The target is a fimbrial protein from Rhizobium.

Target sequence: MGQSYNLNADCTAATMPSIKLVQPPAHGSVEFVSEKILSHYPTGAPQIRCNSRKSPGVSEYYTSNSRYSGKDMYKVRVTYGEGTIKDVTVNINVRKK

Starting nanobody, numbered sequentially along the chain: QVQLVESGGGLVQAGGSLRLSCAASGISVRDSDLAWYRQDPGKQRALVARINYFGQTKYDDSVKGRFTISRDNAKNTVHLQMNSLKPEDTAVYYCNALRFADLDEYWGQGTQVTVSS

This is the structural model for those sequences.
Amino acid sequence: MGQSYNLNADCTAATMPSIKLVQPPAHGSVEFVSEKILSHYPTGAPQIRCNSRKSPGVSEYYTSNSRYSGKDMYKVRVTYGEGTIKDVTVNINVRKK
Amino acid sequence: QVQLVESGGGLVQAGGSLRLSCAASGISVRDSDLAWYRQDPGKQRALVARINYFGQTKYDDSVKGRFTISRDNAKNTVHLQMNSLKPEDTAVYYCNALRFADLDEYWGQGTQVTVSS
């Protein structure tokens, strides 16, 4: 599960991140959920105080196809308001039950 | 102030179609997760369809293949295309928006859909 956020110093969302599923998983699905999440800004960032409370963000939830076990993967592209682009590959191991 | 105003409800015969519209003001449809809910008398509102900021959609099983949610960012509206209507689709339908910036949630006043056999 991945999480993305970009917060103002008052812990509101600064710019809505654009998240694209550029390669969907072969054996499952990914849902993007807008929800309050715990951020991880480094010491010295103006947003450090946001790390102690949940703030607006986006979570990625993977669900495997029924009865599937084994490897899967997907790729997302996150575009931030200042134009920074971040491509992330998410590798998944689905356990047998 | 945020306001959601539904329209397009009414009386229709089974097998017919309706297109519900929700006009938003004070909130951007582009920057929100949007949904349609239904409410039967004496029951809690139930999800019918939703579309998130990223364009992913989800539908209640009873409406899959018959209903389509969409948004029009230029007109700041969200729609529910209701095809192949059945009497059991009769309910009050509500527009719902979740603003991404602060996760505040907003509701319209509802529009009645009545499907006669």

All structures and effects described here come from computational prediction, and binding has not been measured.

The first candidate, D33T in CDR1, is predicted to weaken binding relative to the starting design, which serves as the incumbent. The nanobody's Asp33 forms a hydrogen bond with Ser34 on a target strand. Threonine can also form hydrogen bonds, but it is shorter and uncharged, and the model finds no reliable binding arrangement with it.

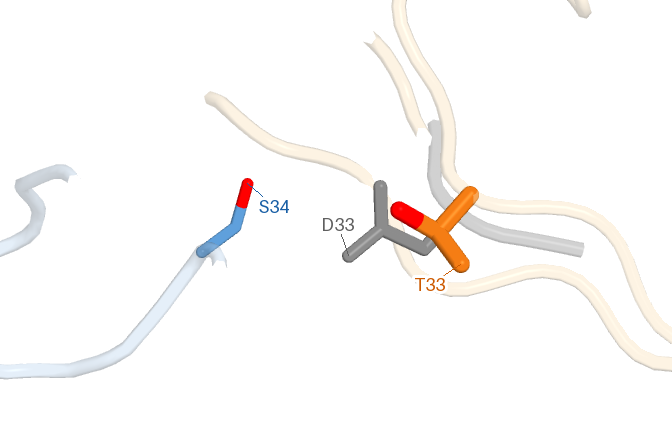
D33T beside target Ser34, with the old side chain in gray, the new one in orange and the target in blue. Here and below, any dashes link polar atoms that lie close in one sampled model; the text follows the consensus of the predictions, so the two can differ.

The CDR3 mutation D102L is predicted to destabilize the complex. Asp102 only grazes target Lys36 and Pro56, and the leucine variant cannot be placed with confidence. Losing a negative charge near the lysine may contribute, although such a marginal contact explains little.

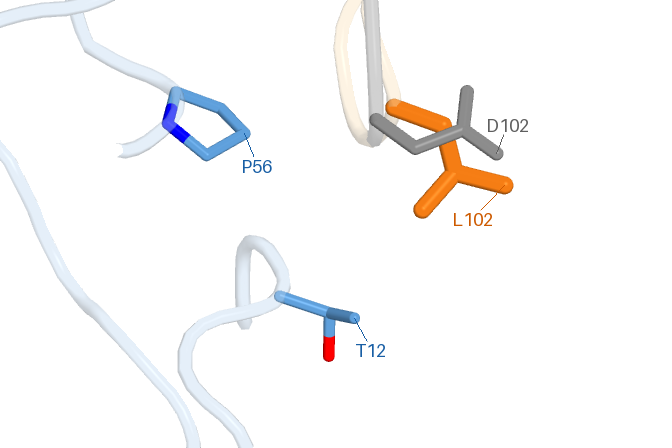
D102L with target Thr12 and Pro56.

With F100Y, also in CDR3, predicted binding is essentially unchanged, and the mutation is not kept. Phe100 rests against target Ala13, Met16, Ser34, Gly57 and Val58. Tyrosine retains Met16, Ser34 and Val58 and adds a hydrogen bond to the Pro17 backbone, but it loses the other contacts, and the backbone hydrogen bond from nanobody Ala101 to target Ala13 disappears. The gain and the losses plausibly cancel.

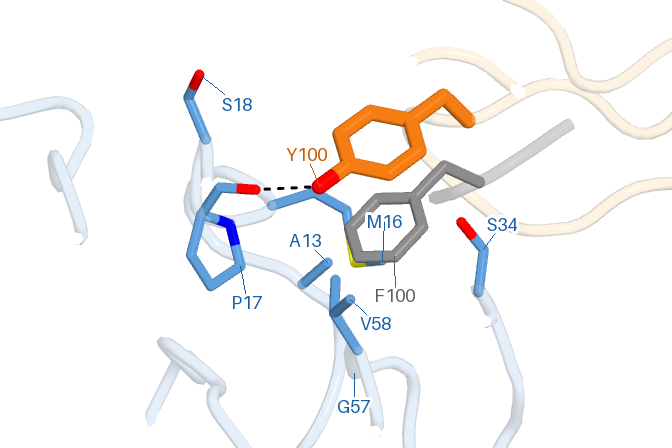
F100Y among target Ala13, Met16, Pro17, Ser34, Gly57 and Val58.

L103F is predicted to diminish binding. Leu103 in CDR3 lies against target Ser34, Glu35, Lys36 and Pro56, whereas the phenylalanine variant has no well-defined position on the target. A larger, rigid ring may fit this strand surface less well than a branched aliphatic chain.

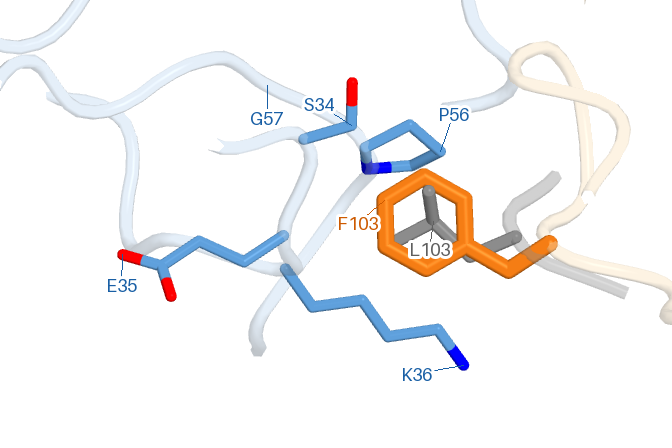
L103F with target Ser34, Glu35, Lys36, Pro56 and Gly57.

For D33S, the model predicts weakened binding. A hydroxyl group replaces the carboxylate that bonds to target Ser34, and the arrangement of the complex becomes uncertain. As with threonine, a small polar side chain does not appear to substitute for aspartate.

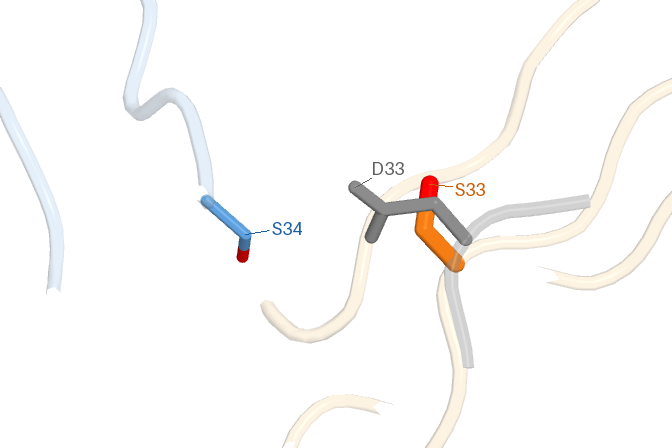
D33S beside target Ser34.

Leucine at the same position, D33L, is predicted to destabilize the complex. It resembles aspartate in shape but cannot form the hydrogen bond to target Ser34, and no dependable structure emerges. Shape alone therefore seems insufficient here.

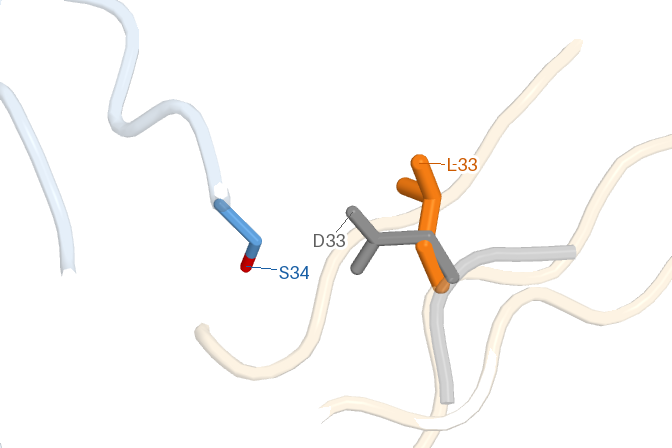
D33L beside target Ser34.

D31N in CDR1 leaves predicted binding about the same and is not retained. Neither aspartate nor asparagine maintains a contact with the target, consistent with the charge at this position mattering little in the incumbent.

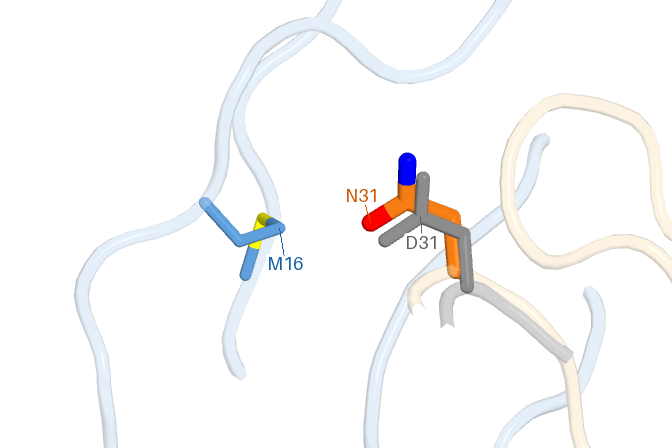
D31N near target Met16.

The candidate D102I is predicted to weaken binding. The light contact of Asp102 with target Lys36 and Pro56 gives way to a poorly defined complex, as it does with leucine. Both results suggest that this part of CDR3 prefers aspartate to a hydrophobic residue, whether for its charge, its solvation or its effect on loop shape.

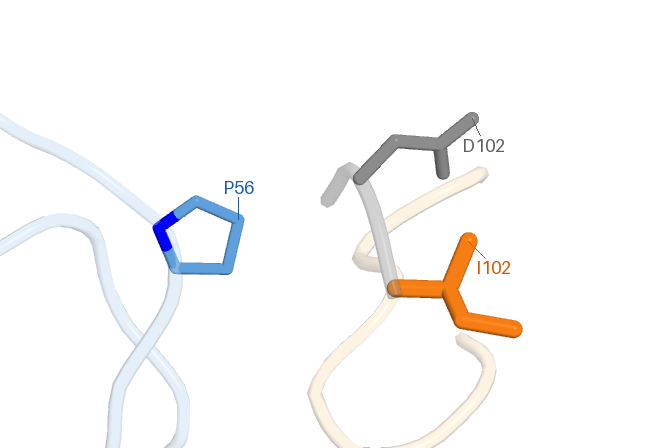
D102I near target Pro56.

In CDR2, F54R is predicted to diminish binding. Phe54 sits on a hydrophobic patch formed by target Ile19, Phe32 and Val58, and the arginine variant finds no convincing fit. Burying a charged group against these nonpolar side chains is probably costly.

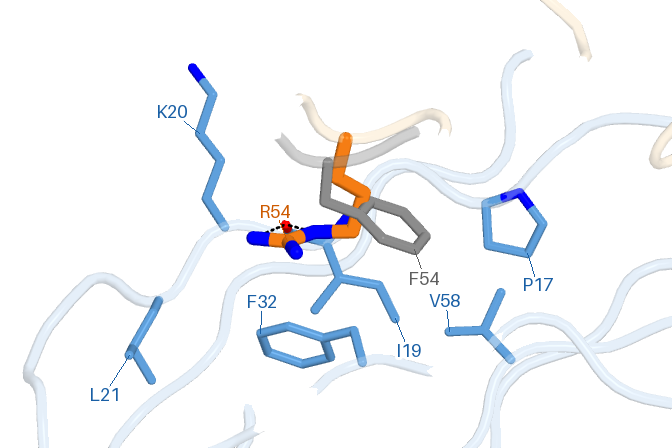
F54R with target residues including Ile19, Phe32 and Val58.

Little change in binding is predicted for L98T in CDR3, and the incumbent stays. Leu98 makes only glancing contact with target Ser34, so it may have little to lose. The threonine variant is not placed reliably, however, which makes the apparent tolerance uncertain.

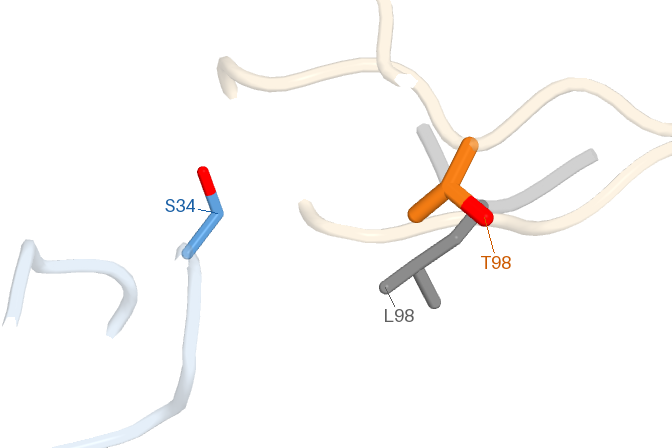
L98T near target Ser34.

R50G in CDR2 has no clear predicted effect on binding and is not adopted. Arg50 forms a salt bridge with target Glu31, which glycine cannot do. The contacts do not explain the neutral result, and because the variant's structure is uncertain, it is weak evidence that the bridge is dispensable.

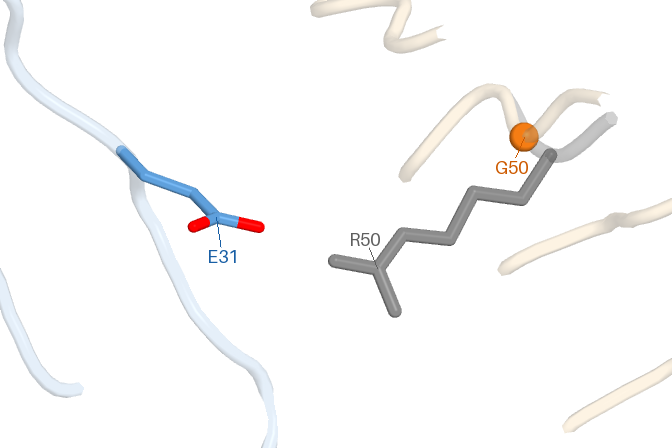
R50G opposite target Glu31.

Introducing D33Y is predicted to destabilize the complex. A bulky phenol replaces the aspartate bonded to target Ser34, and no trustworthy binding geometry results. Small, aliphatic and aromatic replacements thus fail alike, pointing to a preference for the compact carboxylate.

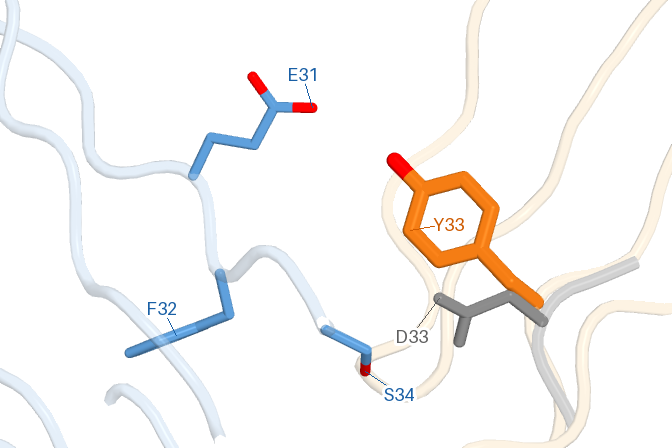
D33Y with target Glu31, Phe32 and Ser34.

The CDR2 mutation Y53A is predicted to boost binding greatly, and this candidate becomes the incumbent. Tyr53 only brushes Met16 in a target loop, whereas the much smaller alanine packs against it. Elsewhere, nanobody Phe100 gains contact with target Pro56, while the hydrogen bonds from Asp33 to target Ser34 and from Ala101 to target Ala13 are lost. Removing the ring probably lets the nanobody settle closer around Met16, with better packing outweighing those bonds.

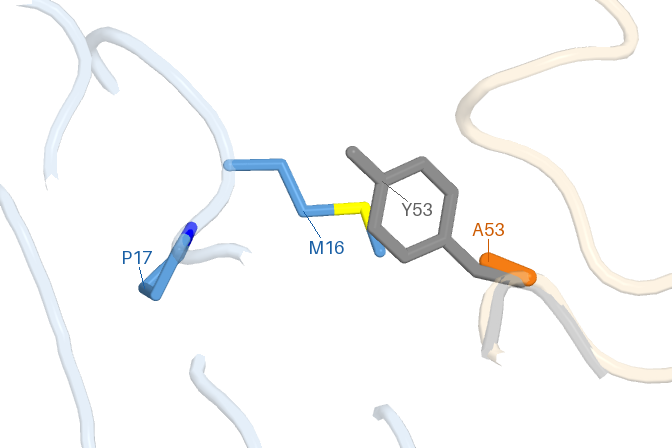
Y53A with target Met16 and Pro17.

Against this incumbent, L103D is predicted to weaken binding severely. The leucine contacts with target Ser34, Glu35, Lys36 and Pro56 give way to an unresolved interface. Aspartate offers little nonpolar surface and may be repelled by Glu35. Together with L103F, this suggests that the site needs both hydrophobicity and a suitable shape.

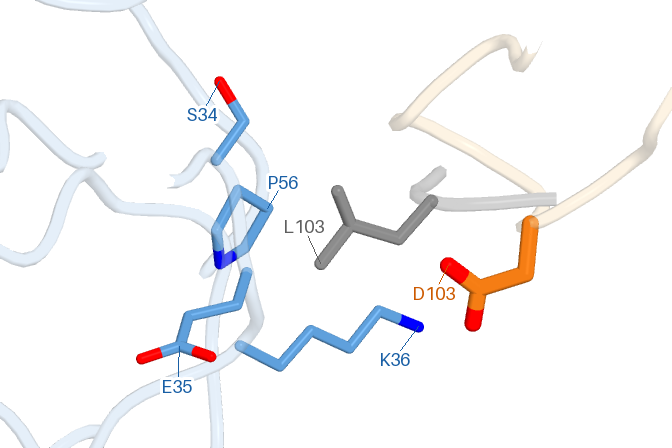
L103D with target Ser34, Glu35, Lys36 and Pro56.

Predicted binding holds roughly steady with L98I, which is not carried forward. Leucine lies at the edge of contact with target Ser34, and isoleucine makes no persistent contact. As with threonine, the result fits a peripheral role for position 98.

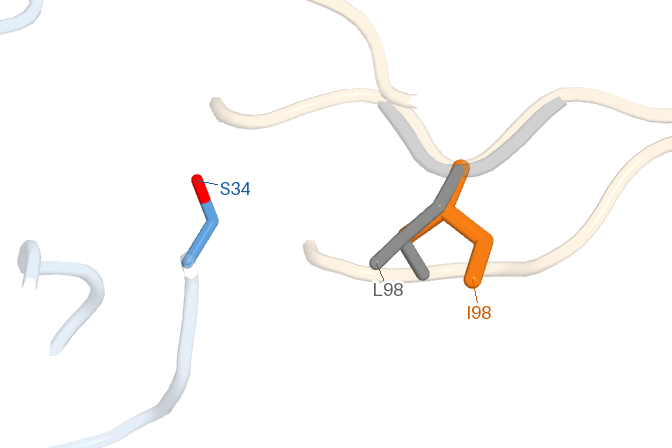
L98I near target Ser34.

D31E is predicted to strengthen binding and joins Y53A in the incumbent. Nanobody Asp31, which has no stable contact in the starting design, now lies against target Met16, and glutamate does the same. Its extra methylene may cover the methionine better while leaving the charge exposed to solvent, although the unchanged contact partner does not establish this.

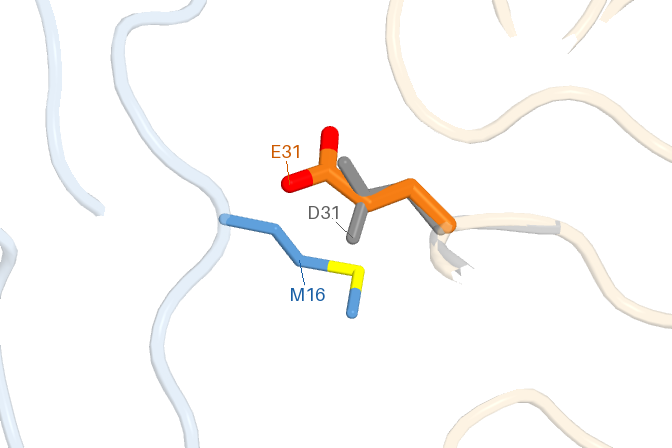
D31E beside target Met16.

A large drop in complex stability is predicted for D33F. Asp33 is by now scarcely in contact with target Ser34, yet the phenylalanine variant cannot be positioned reliably. The hydrogen bond seen in the starting design therefore cannot be the whole reason this position resists mutation. Aspartate may also support the nanobody's own loop structure, and a ring may add crowding.

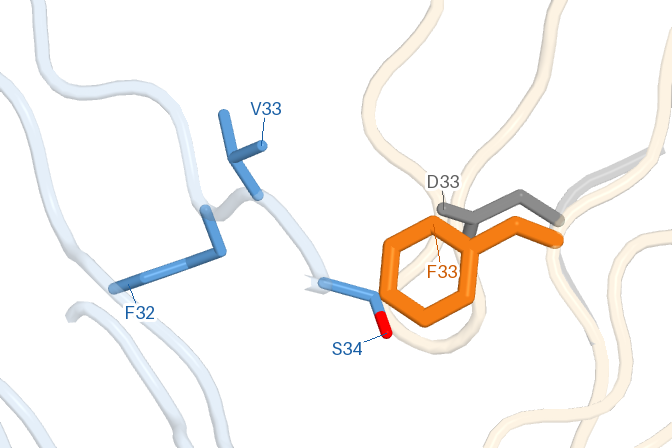
D33F with target Phe32, Val33 and Ser34.

F100I is predicted to diminish binding sharply. In the incumbent, Phe100 spans target Met16, Pro17, Ser34, Pro56, Gly57 and Val58, whereas isoleucine reaches only Ser34. Nanobody Glu31 and Ala53 also lose their contacts with Met16. Given that tyrosine is tolerated in the starting design, a broad aromatic ring appears necessary to bridge the target's loop and strands and to hold neighboring contacts in place.

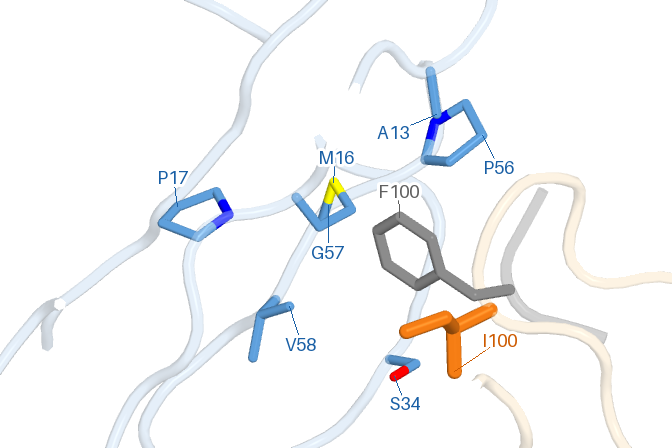
F100I among target residues including Met16, Pro17, Ser34, Pro56 and Val58.

The CDR3 mutation A101F is predicted to stabilize the complex and is kept. Ala101 has only slight contact with target Ala13 and Pro56, while phenylalanine packs against Ala13 and Thr15. The ring probably helps by covering a part of the target loop that a methyl group cannot reach.

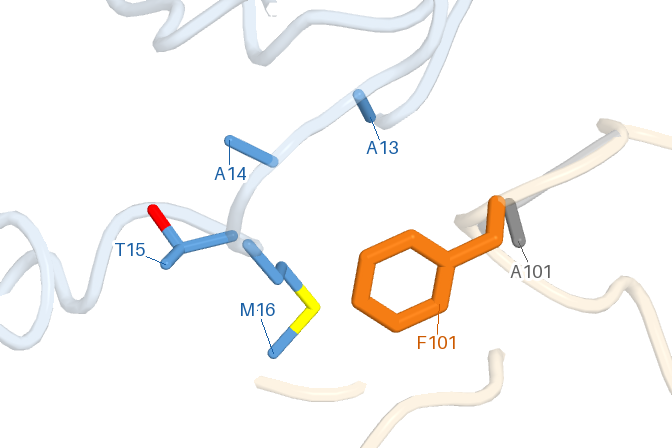
A101F with target Ala13, Ala14, Thr15 and Met16.

The best design overall carries D31E, Y53A and A101F. It is predicted to bind much more strongly than the starting nanobody, with moderate confidence in the modelled interface.

Final sequence: QVQLVESGGGLVQAGGSLRLSCAASGISVRESDLAWYRQDPGKQRALVARINAFGQTKYDDSVKGRFTISRDNAKNTVHLQMNSLKPEDTAVYYCNALRFFDLDEYWGQGTQVTVSS

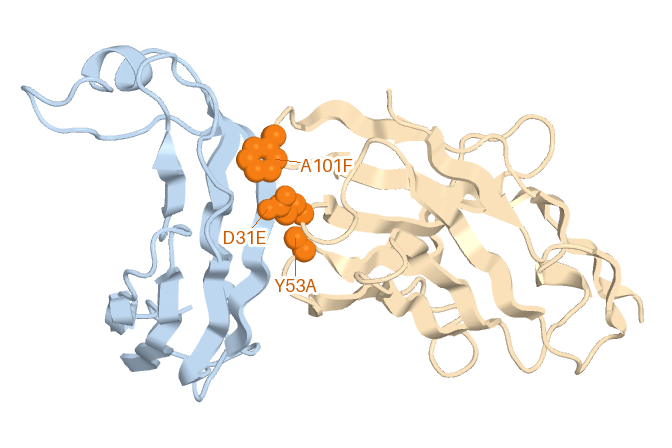
The final complex, with the target in pale blue, the nanobody in pale orange and the side chains that differ from the start as orange spheres.

For this target, the predictions favor close packing around the loop from Ala13 to Pro17 and across the adjacent strands. Target Met16 is central, contacted by nanobody Glu31, Ala53, Phe54 and Phe100. Position 53 does best with a small side chain, position 31 with glutamate rather than aspartate, and position 101 with a ring that covers target Ala13 and Thr15. Position 100 needs an aromatic residue to span loop and strands, phenylalanine suits position 54 over target Ile19, Phe32 and Val58, and leucine suits position 103 against target Ser34 to Lys36 and Pro56.

Polar contacts from CDR2 complete the modelled interface. Asn52 and Gln56 form hydrogen bonds to the target backbone at Phe32, Gln56 also bonds to that of Val30, and Arg50 pairs with target Glu31, though the importance of these contacts is untested or unresolved. The predictions favor keeping Asp33 and Asp102 despite their limited contacts, while position 98 appears more permissive. They disfavor arginine at 54, aspartate or phenylalanine at 103, a bulky ring at 53, aliphatic residues at 102 and the loss of the aromatic ring at 100.